# Mutating a minibinder against a CysQ family nucleotidase

The target is a 3'(2'),5'-bisphosphate nucleotidase CysQ family protein from Hyphomicrobiales.

Target sequence: MQSDLEELRRVMEDAALAAGRAIMTIRGGGADVHYKPDSSPVTEADEEAERLILAALLTHFPGIPVVAEEAVAAGLVPDISGGLFFLVDPLDGTKEFVAGRSEFTVNIALVENGVPITGIVYAPALSSGFTAVDGRAEGFTVDGGAIVERRPIGCRSRGSALTAVAS

Starting binder sequence: DDFVRDYEIELSKDERLYVRATKKDGKLYIDVKSNKKITNEAEEFIVGMAALKKVLLSEPELFKKNIPIEISYSN

Here is the predicted structure of the unmutated complex.
């Protein structure tokens, strides 16, 4: 069962990294970028990132529904009555992305009974992100398409110098 | 090398966070103050993720360094 949390973290990280590569390729004007008459390049970045994340989550967690920003906008709302589902925002910061700035992220969360219990935020243009799994957070740095450094993020409540997980 | 940065985050119409990022002695301290009481782990998670994201996007060089980060919450 603890190996399930490690798999969850790995799958979310890998999905976010793959989505981030797709976003950066589309932003960078790669040779194969297509523009649809009724959508902007930003819309294609959202859709491609979402597709990659959904494919990964379906492969590794087929029993867990996924609520994704673009799919919901298209009317594809899964049954979340079981209380456990993924929440995906494949490109947060569209204004920044269109402006050529760097302050946009890939966001994935797992929600249990209305409470987000795990999550990842990855800023591909900044080669950095963080994960929070089971009350434990880590920052990470990306180089060459892979996480190359990790650092713990401690939580210090009143009278405590440690994370909520450690205390 | 040492510094202090202050940020404000509007989570909703009625909910604001005040974030102070302090780099001191090779550590990064993120102190989060909410205008609403943080009463449970779900609220702490949401507030913490918002604060971390703000610091990441505002100070990306700090996230590229291998330094310890500590976060704390208050009302």
């Amino acid at each position: 069962m603890q190996s399930d949390l490690e798999e969850l973290r790995r799958v979310m990280e890998d999905a976010a990294l793959a989505a981030g590569r797709a976003i950066m390729t589309i932003r960078g004007g790669g040779a194969d970028v297509h523009y649809k008459p009724d959508s902007s390049p930003v819309t294609e970045a959202d859709e491609e990132a979402e597709r990659l994340i959904l494919a990964a989550l379906l492969t590794h967690f087929p029993g867990i529904p996924v609520v994704a920003e673009e799919a919901v906008a298209a009317g594809l709302v899964p049954d979340i009555s079981g209380g456990l589902f993924f929440l995906v925002d494949p490109l947060d910061g569209t204004k920044e992305f269109v402006a050529g700035r760097s302050e946009f992220t890939v966001n994935i969360a797992l929600v249990e009974n209305g409470v987000p219990i795990t999550g990842i935020v990855y800023a591909p243009a900044l080669s950095s992100g963080f994960t929070a799994v089971d009350g434990r957070a880590e920052g990470f740095t990306v180089d060459g398409g892979a996480i190359v450094e990790r650092r713990p993020i401690g939580c210090r409540s009143r009278g405590s110098a440690l994370t909520a997980v450690a205390s | 090398d040492d510094f202090v940065r202050d940020y404000e985050i509007e989570l909703s119409k009625d909910e604001r966070l005040y974030v102070r990022a302090t780099k001191k002695d090779g550590k990064l301290y993120i102190d989060v103050k909410s205008n609403k009481k943080i009463t449970n782990e779900a609220e702490e998670f949401i507030v913490g993720m918002a604060a971390l994201k703000k610091v990441l996007l505002s100070e990306p060089e700090l996230f590229k360094k291998n330094i310890p980060i500590e976060i704390s919450y208050s009302n």

Every structure and every effect on binding described here comes from computational prediction, not from measurement.

## N40S

What happens when N40, in a loop of the starting binder, becomes a smaller serine?

Result: Predicted binding is stronger, and this variant becomes the running best. Neither side chain holds a lasting contact with the target, although binder Y29 now rests against target R156. Any benefit is probably indirect, perhaps through the shape of the loop.

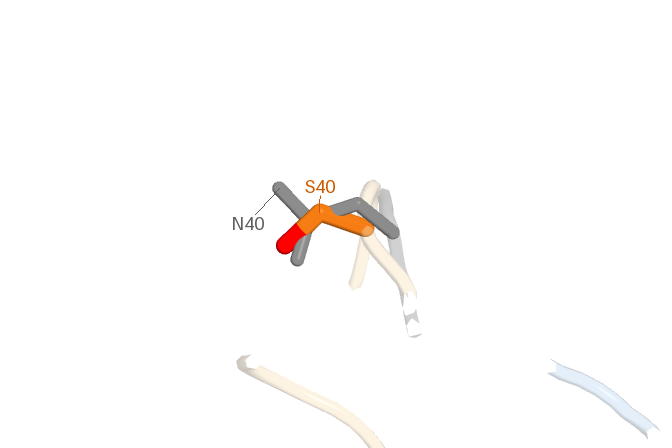
N40S, with the old side chain in gray and the new one in orange; target residues, blue in other close-ups, are too distant to be drawn. Dashes in these pictures mark polar contacts in a single prediction; a bond that most other predictions lack is treated as absent in the text.

## G48N+L56Y+Y73E

How does the binder fare with G48N and L56Y in its first helix and Y73E in its fourth strand?

Result: The modelled interaction gets much weaker, so the running best stands. Beforehand, binder L56 lies against target S128 and F130, binder Y73 meets target C155 and L162, and G48 has no regular partner. The variant cannot be placed reliably on the target. Crowding at position 56 or a charge facing nonpolar residues at 73 could be responsible, but neither is tested alone.

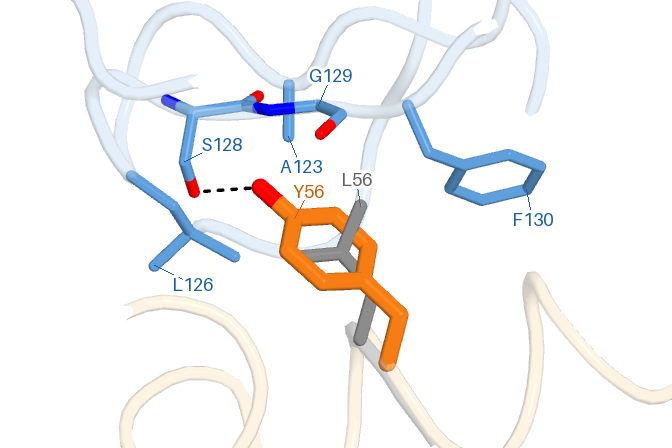
L56Y with target A123, L126, S128, G129 and F130.

## K36G

What is the effect of replacing the binder's loop residue K36 with glycine?

Result: The mutation is expected to hurt binding and is dropped. Position 36 has no consistent target contact before or after, so contacts do not explain this. Glycine may make the loop too flexible.

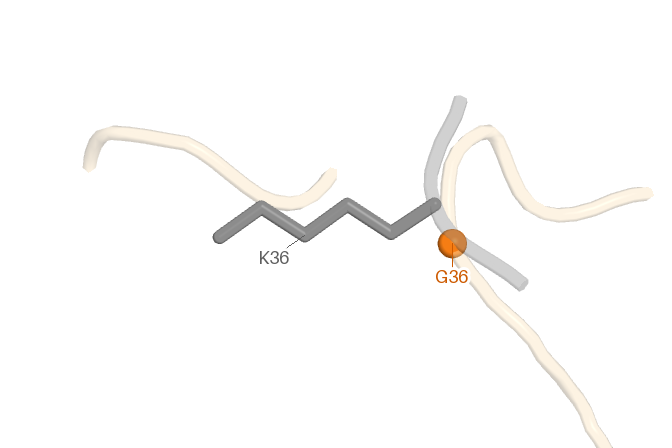
K36G, with no target residue near enough to be drawn.

## F45V

Does it matter if F45, in the binder's first helix, shrinks to valine?

Result: Computed binding goes down, and F45 stays. Its ring lies across target P116, I117, T118 and A132, whereas valine meets only target G135. The binder shifts: its M49 trades target G119 for V121, and target F130 loses binder K53 while gaining binder F63. Valine seems too short to fill the ring's place.

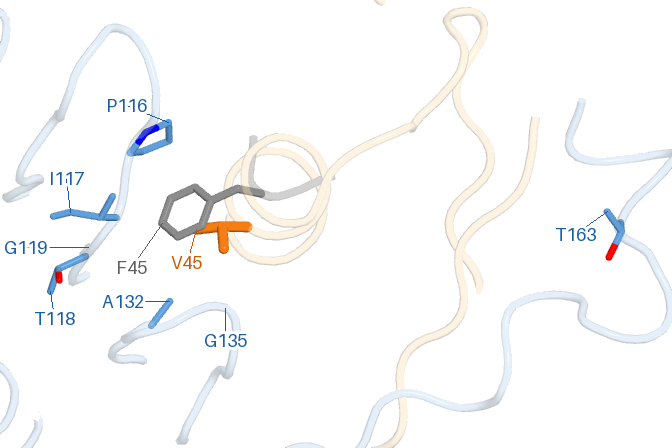
F45V with target residues including P116, I117, T118, A132 and G135.

## E41I+A42V+K53E

What follows when the binder's first helix takes two larger nonpolar groups, through E41I and A42V, and a charge reversal, K53E?

Result: This variant is predicted to bind far worse and is discarded. In the running best, binder K53 forms a salt bridge with target D92 and leans on target V121 and F130. Binder A42 touches target V115, while E41 has no steady partner. No dependable bound arrangement emerges for the variant. Repulsion between the new glutamate and target D92 is plausible, though the other mutations may contribute.

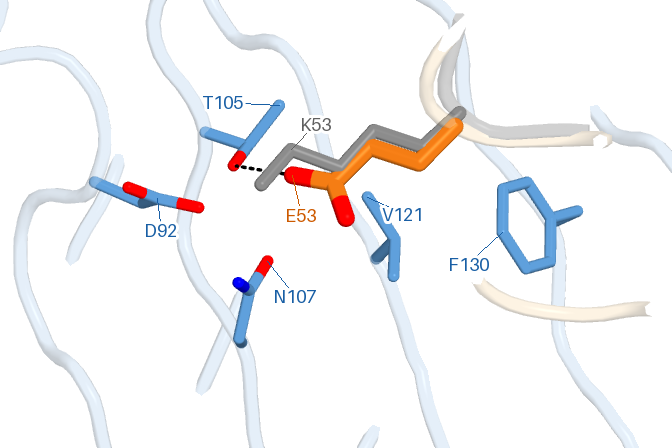
K53E with target D92, T105, N107, V121 and F130.

## L57Q+I69V

How does the binder respond to a polar glutamine at helix position 57 and a shorter valine at strand position 69?

Result: Predicted binding is weaker, and neither mutation is kept. Binder L57 contacts target E103 and T105, but glutamine retains only E103. Binder V69 preserves both the contact with target I153 and the backbone hydrogen bond to target G154. The binder also moves, with its F63 exchanging a backbone hydrogen bond to target R151 for one to S128. Either mutation could drive that movement.

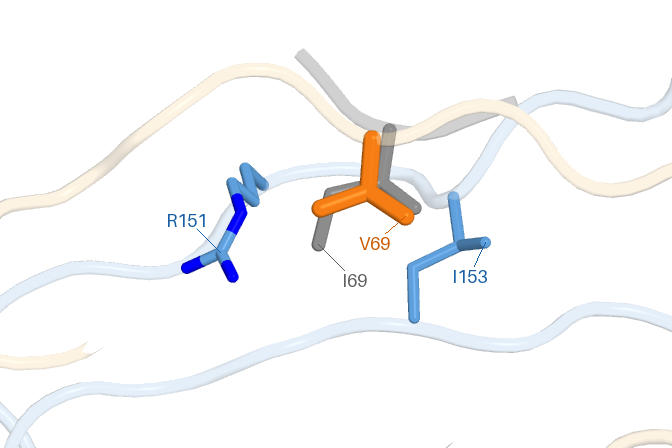
I69V with target R151 and I153.

## A42H+I46V

What comes of enlarging A42 to histidine while trimming I46 to valine, a turn apart on the binder's first helix?

Result: Computed binding is essentially unchanged, and the running best is not replaced. Binder position 42 still touches target V115, and position 46 still touches target P116, although binder Y29 loses target R156. Both positions appear tolerant of size changes, unless their effects cancel.

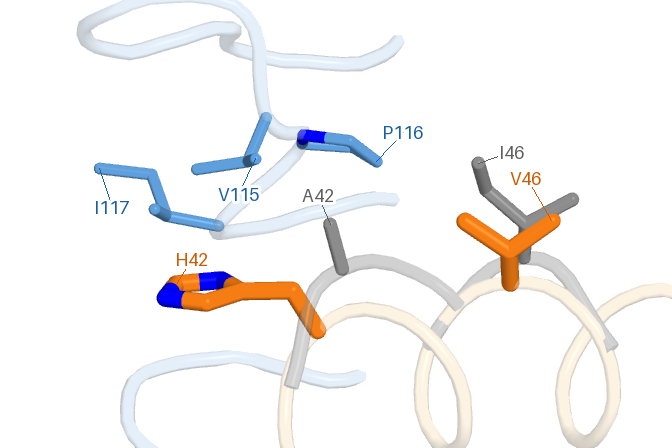
A42H+I46V with target V115, P116 and I117.

## E41Y

What does a tyrosine do in place of E41 in the binder's first helix?

Result: The modelled interaction gets far weaker, so E41 remains. The glutamate has no persistent target contact, yet with tyrosine the binder's position becomes uncertain. The contacts leave this unexplained, though the ring's bulk or the missing charge may matter.

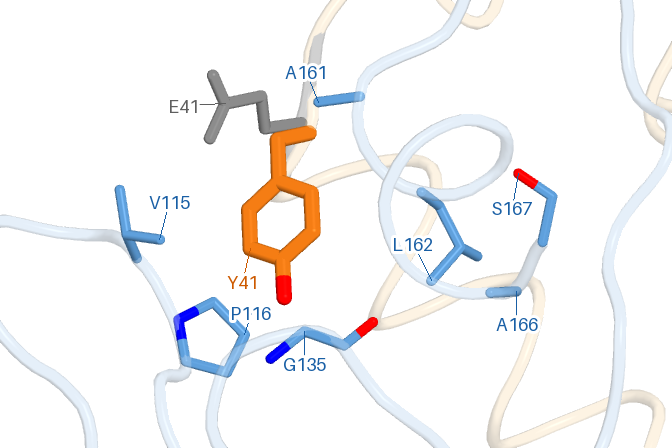
E41Y with target residues including V115, P116, A161 and L162.

## E70Y

What does the same exchange do at E70, in the binder's fourth strand?

Result: The variant is predicted to bind about as well as the running best and is not adopted. Tyrosine lies against target G154 and R156 just as glutamate does, and binder K65 gains a backbone hydrogen bond to target R151. A negative charge seems unnecessary here in this design.

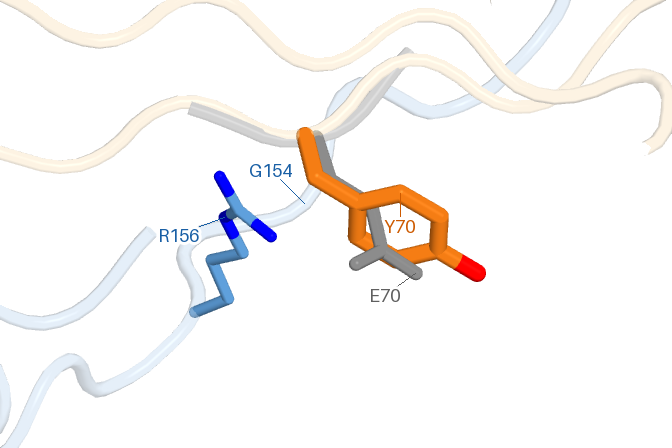
E70Y with target G154 and R156.

## I46A+G48I

What happens when the binder's first helix loses bulk at position 46 and gains it at 48?

Result: Computed binding goes up, and both mutations join N40S in the running best. Alanine gives up the contact that I46 makes with target P116, position 48 has no stable partner either way, and binder F45 loses target I117. The contacts therefore do not account for the gain. Adding alanine and removing glycine both tend to stabilize helices, which may be the reason.

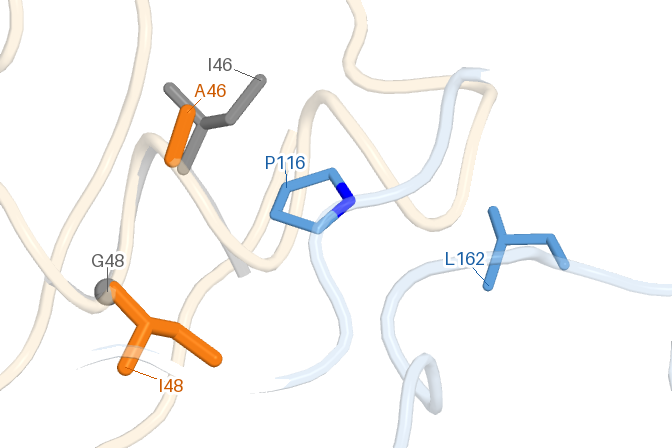
I46A+G48I with target P116 and L162.

## K65D+I69D+S72K

How does the binder handle new charges at loop position 65 and strand positions 69 and 72?

Result: Predicted binding is much weaker, and the set is rejected. In the running best, binder K65 makes a backbone hydrogen bond to target R151, and binder S72 hydrogen-bonds to target R156. Binder I69 nestles against target R151 and I153 and pairs its backbone with target G154. The variant yields no trustworthy complex. Burying aspartate beside target I153 would probably be costly, but its share cannot be separated.

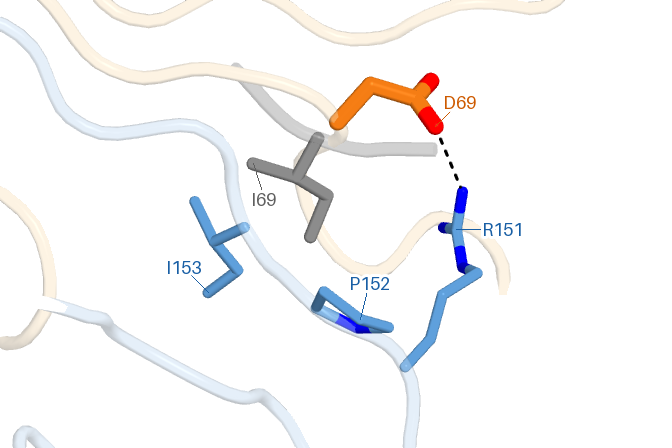
I69D with target R151, P152 and I153.

## F45Y+I69V

What is the effect of adding a hydroxyl to binder F45 while shortening binder I69?

Result: The pair is expected to hurt binding greatly and is not kept. Y45 still contacts target P116, T118 and A132 and adds a hydrogen bond to the backbone of target G119, which loses its contact with binder M49. V69 keeps target I153 and G154 but loses R151, and binder S72 no longer bonds to target R156. An extra hydrogen bond thus guarantees no improvement, though either mutation could be at fault.

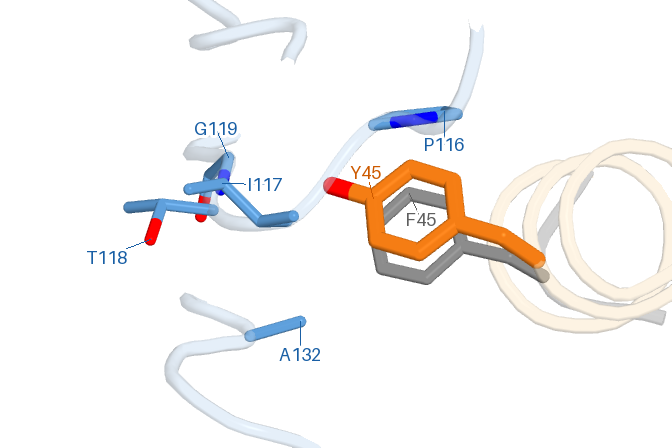
F45Y with target P116, I117, T118, G119 and A132.

## E41I+I71L

How does isoleucine at binder helix position 41 combine with leucine at strand position 71?

Result: The modelled interaction gets weaker, leaving the running best in place. I41 settles against target V115, which glutamate only grazes, and L71 keeps the backbone hydrogen bonds to target G154 and R156. However, binder E70 loses target G154, and binder S72 loses its hydrogen bond to target R156. Leucine may disturb its strand neighbours, or losing the glutamate may itself be costly.

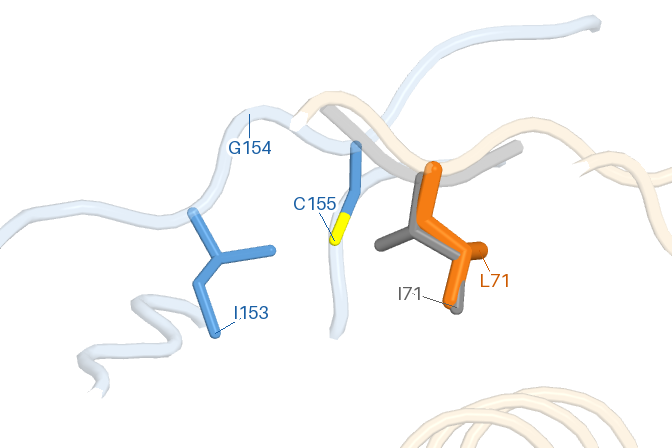
I71L with target I153, G154 and C155.

## K13D+E15R+L62A

What follows from reversing the charges at binder loop position 13 and strand position 15, together with L62A in the second helix?

Result: This variant is predicted to bind better and becomes the running best. None of the new residues contacts the target steadily, and of the old ones only L62 brushes target R151. Nearby, binder F63 gains target F130 and binder K64 gains a backbone hydrogen bond to target T141. Binder E70 loses target G154, and binder S72 loses its hydrogen bond to target R156. Alanine may let the second helix settle differently, but the charge reversals could matter as much.

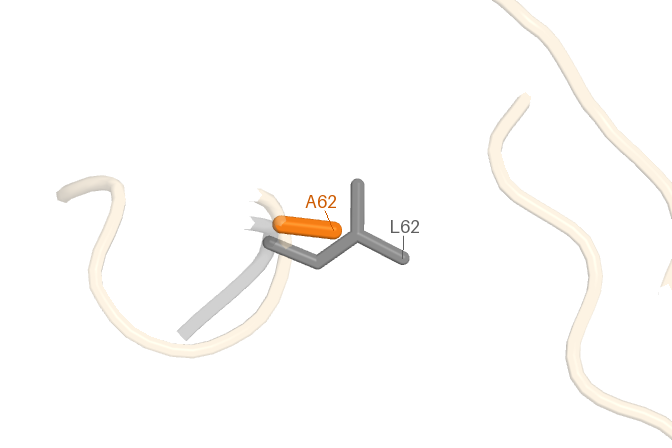
L62A, with no target residue close enough to appear.

## M49Y+E70Q+Y73H

How does the binder fare with tyrosine at helix position 49, plus glutamine and histidine at strand positions 70 and 73?

Result: Computed binding goes down sharply, and all three mutations are dropped. Binder M49 contacts target G119 and F130, whereas tyrosine contacts V121 and F130. The salt bridge that binder E70 now makes with target R156 gives way to a simple contact with target G154. Binder Y73 rests on target S157 and S160, but histidine merely skims target R156. These changes along helix and strand may add up.

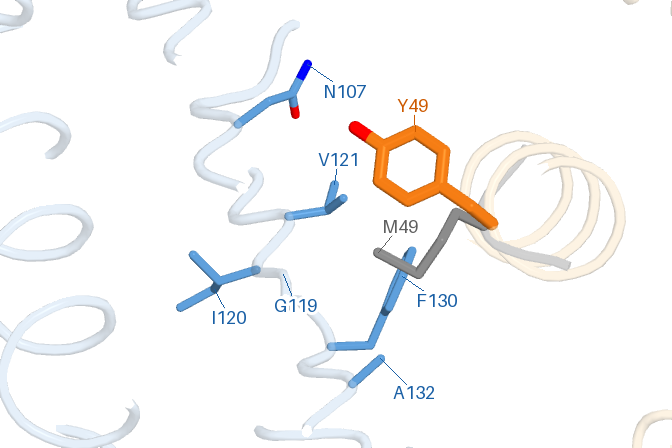
M49Y with target residues including G119, V121, F130 and A132.

## F45V+L57A+E70Y

What happens when binder helix residues F45 and L57 both shrink and strand residue E70 becomes tyrosine?

Result: Predicted binding is far weaker, so the running best holds. Before mutation, F45 covers target P116, T118, A132 and L162, L57 meets target E103 and T105, and E70 pairs with target R156. Afterwards, the binder has no well-defined placement. F45V is already unfavorable alone, and L57A may remove further support. E70Y is neutral in an earlier design but here removes a salt bridge.

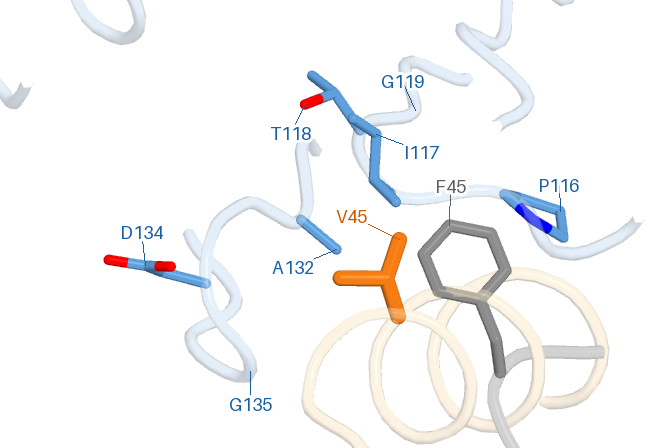
F45V with target residues including P116, T118, G119 and A132.

## E41A+M49F+L56I

What comes of placing alanine, phenylalanine and isoleucine at positions 41, 49 and 56 of the binder's first helix?

Result: The variant is predicted to bind much worse and is set aside. Binder position 41 loses target A161 and only grazes V115. F49 adds target V121 and A132 to methionine's G119 and F130, while I56 keeps target S128 but trades A123 and F130 for G129. Binder K64 and K65 lose their backbone hydrogen bonds to target T141 and R151. The rigid ring or isoleucine's different branching may spoil the fit despite the added contacts.

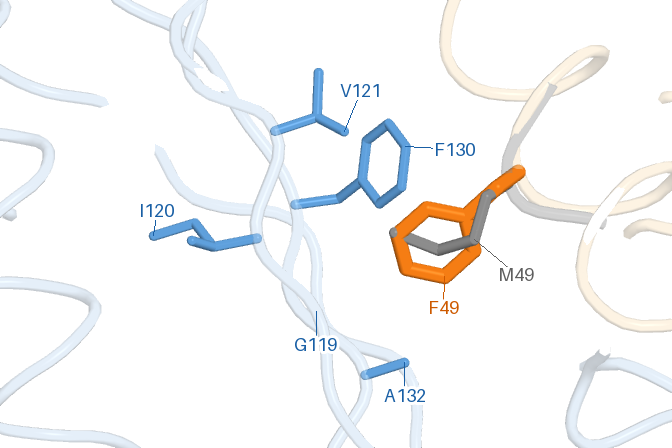
M49F with target G119, I120, V121, F130 and A132.

## F45V+S74E

How does F45V behave alongside a glutamate at position 74 of the binder's fourth strand?

Result: The combination is expected to hurt binding and is not carried forward. Valine keeps target P116 but loses T118, A132 and L162. Binder S74 has no regular partner, whereas E74 forms a salt bridge with target R158, which also engages binder D31 and S72. These new polar contacts apparently fail to make up for the missing ring.

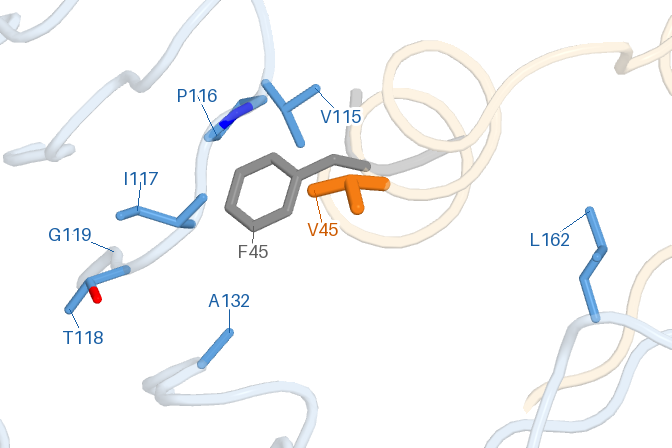
F45V with target residues including V115, P116, T118, A132 and L162.

## K13D+E15R+N40S+I46A+G48I+L62A

The overall best design carries these six mutations. It is predicted to bind far better than the starting binder, and its interface is modelled with confidence.

Final binder sequence: DDFVRDYEIELSDDRRLYVRATKKDGKLYIDVKSNKKITSEAEEFAVIMAALKKVLLSEPEAFKKNIPIEISYSN

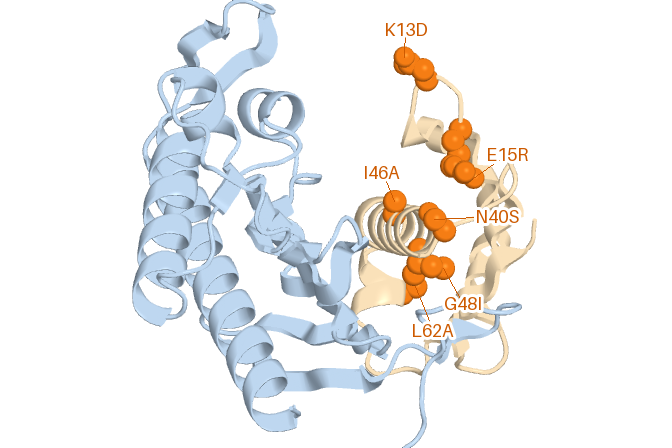
The whole final complex, with the target in pale blue, the binder in pale orange and the side chains that differ from the start as orange spheres.

For this target, the predictions favor a largely nonpolar helix face laid across the target's strands. Binder position 45 does best with phenylalanine, covering target P116, T118, A132 and L162. Flexible M49 and the leucines at binder positions 52 and 56 gather around target F130, binder L57 reaches target E103 and T105, and positively charged K53 pairs with target D92. Of these, only F45 is tested alone, so the other preferences rest on contacts and combined mutations.

The predictions also favor a binder strand whose I69 and I71 pair their backbones with target G154 and R156 while their nonpolar side chains meet target I153 and C155. In the final design, binder E70 adds a salt bridge to target R156, and aromatic Y73 rests on target S157 and S160. Around this core, the favored changes involve residues with little direct contact, such as binder S40 and the pair A46 and I48, with I48 touching target L162 in the final complex.

The predictions argue against valine at binder position 45, tyrosine at 41 and glycine at 36. Less certainly, because the evidence comes from combinations, they also suggest avoiding acidic residues at 53 and 69, aromatic rings at 49, and replacements for L56, L57 or Y73.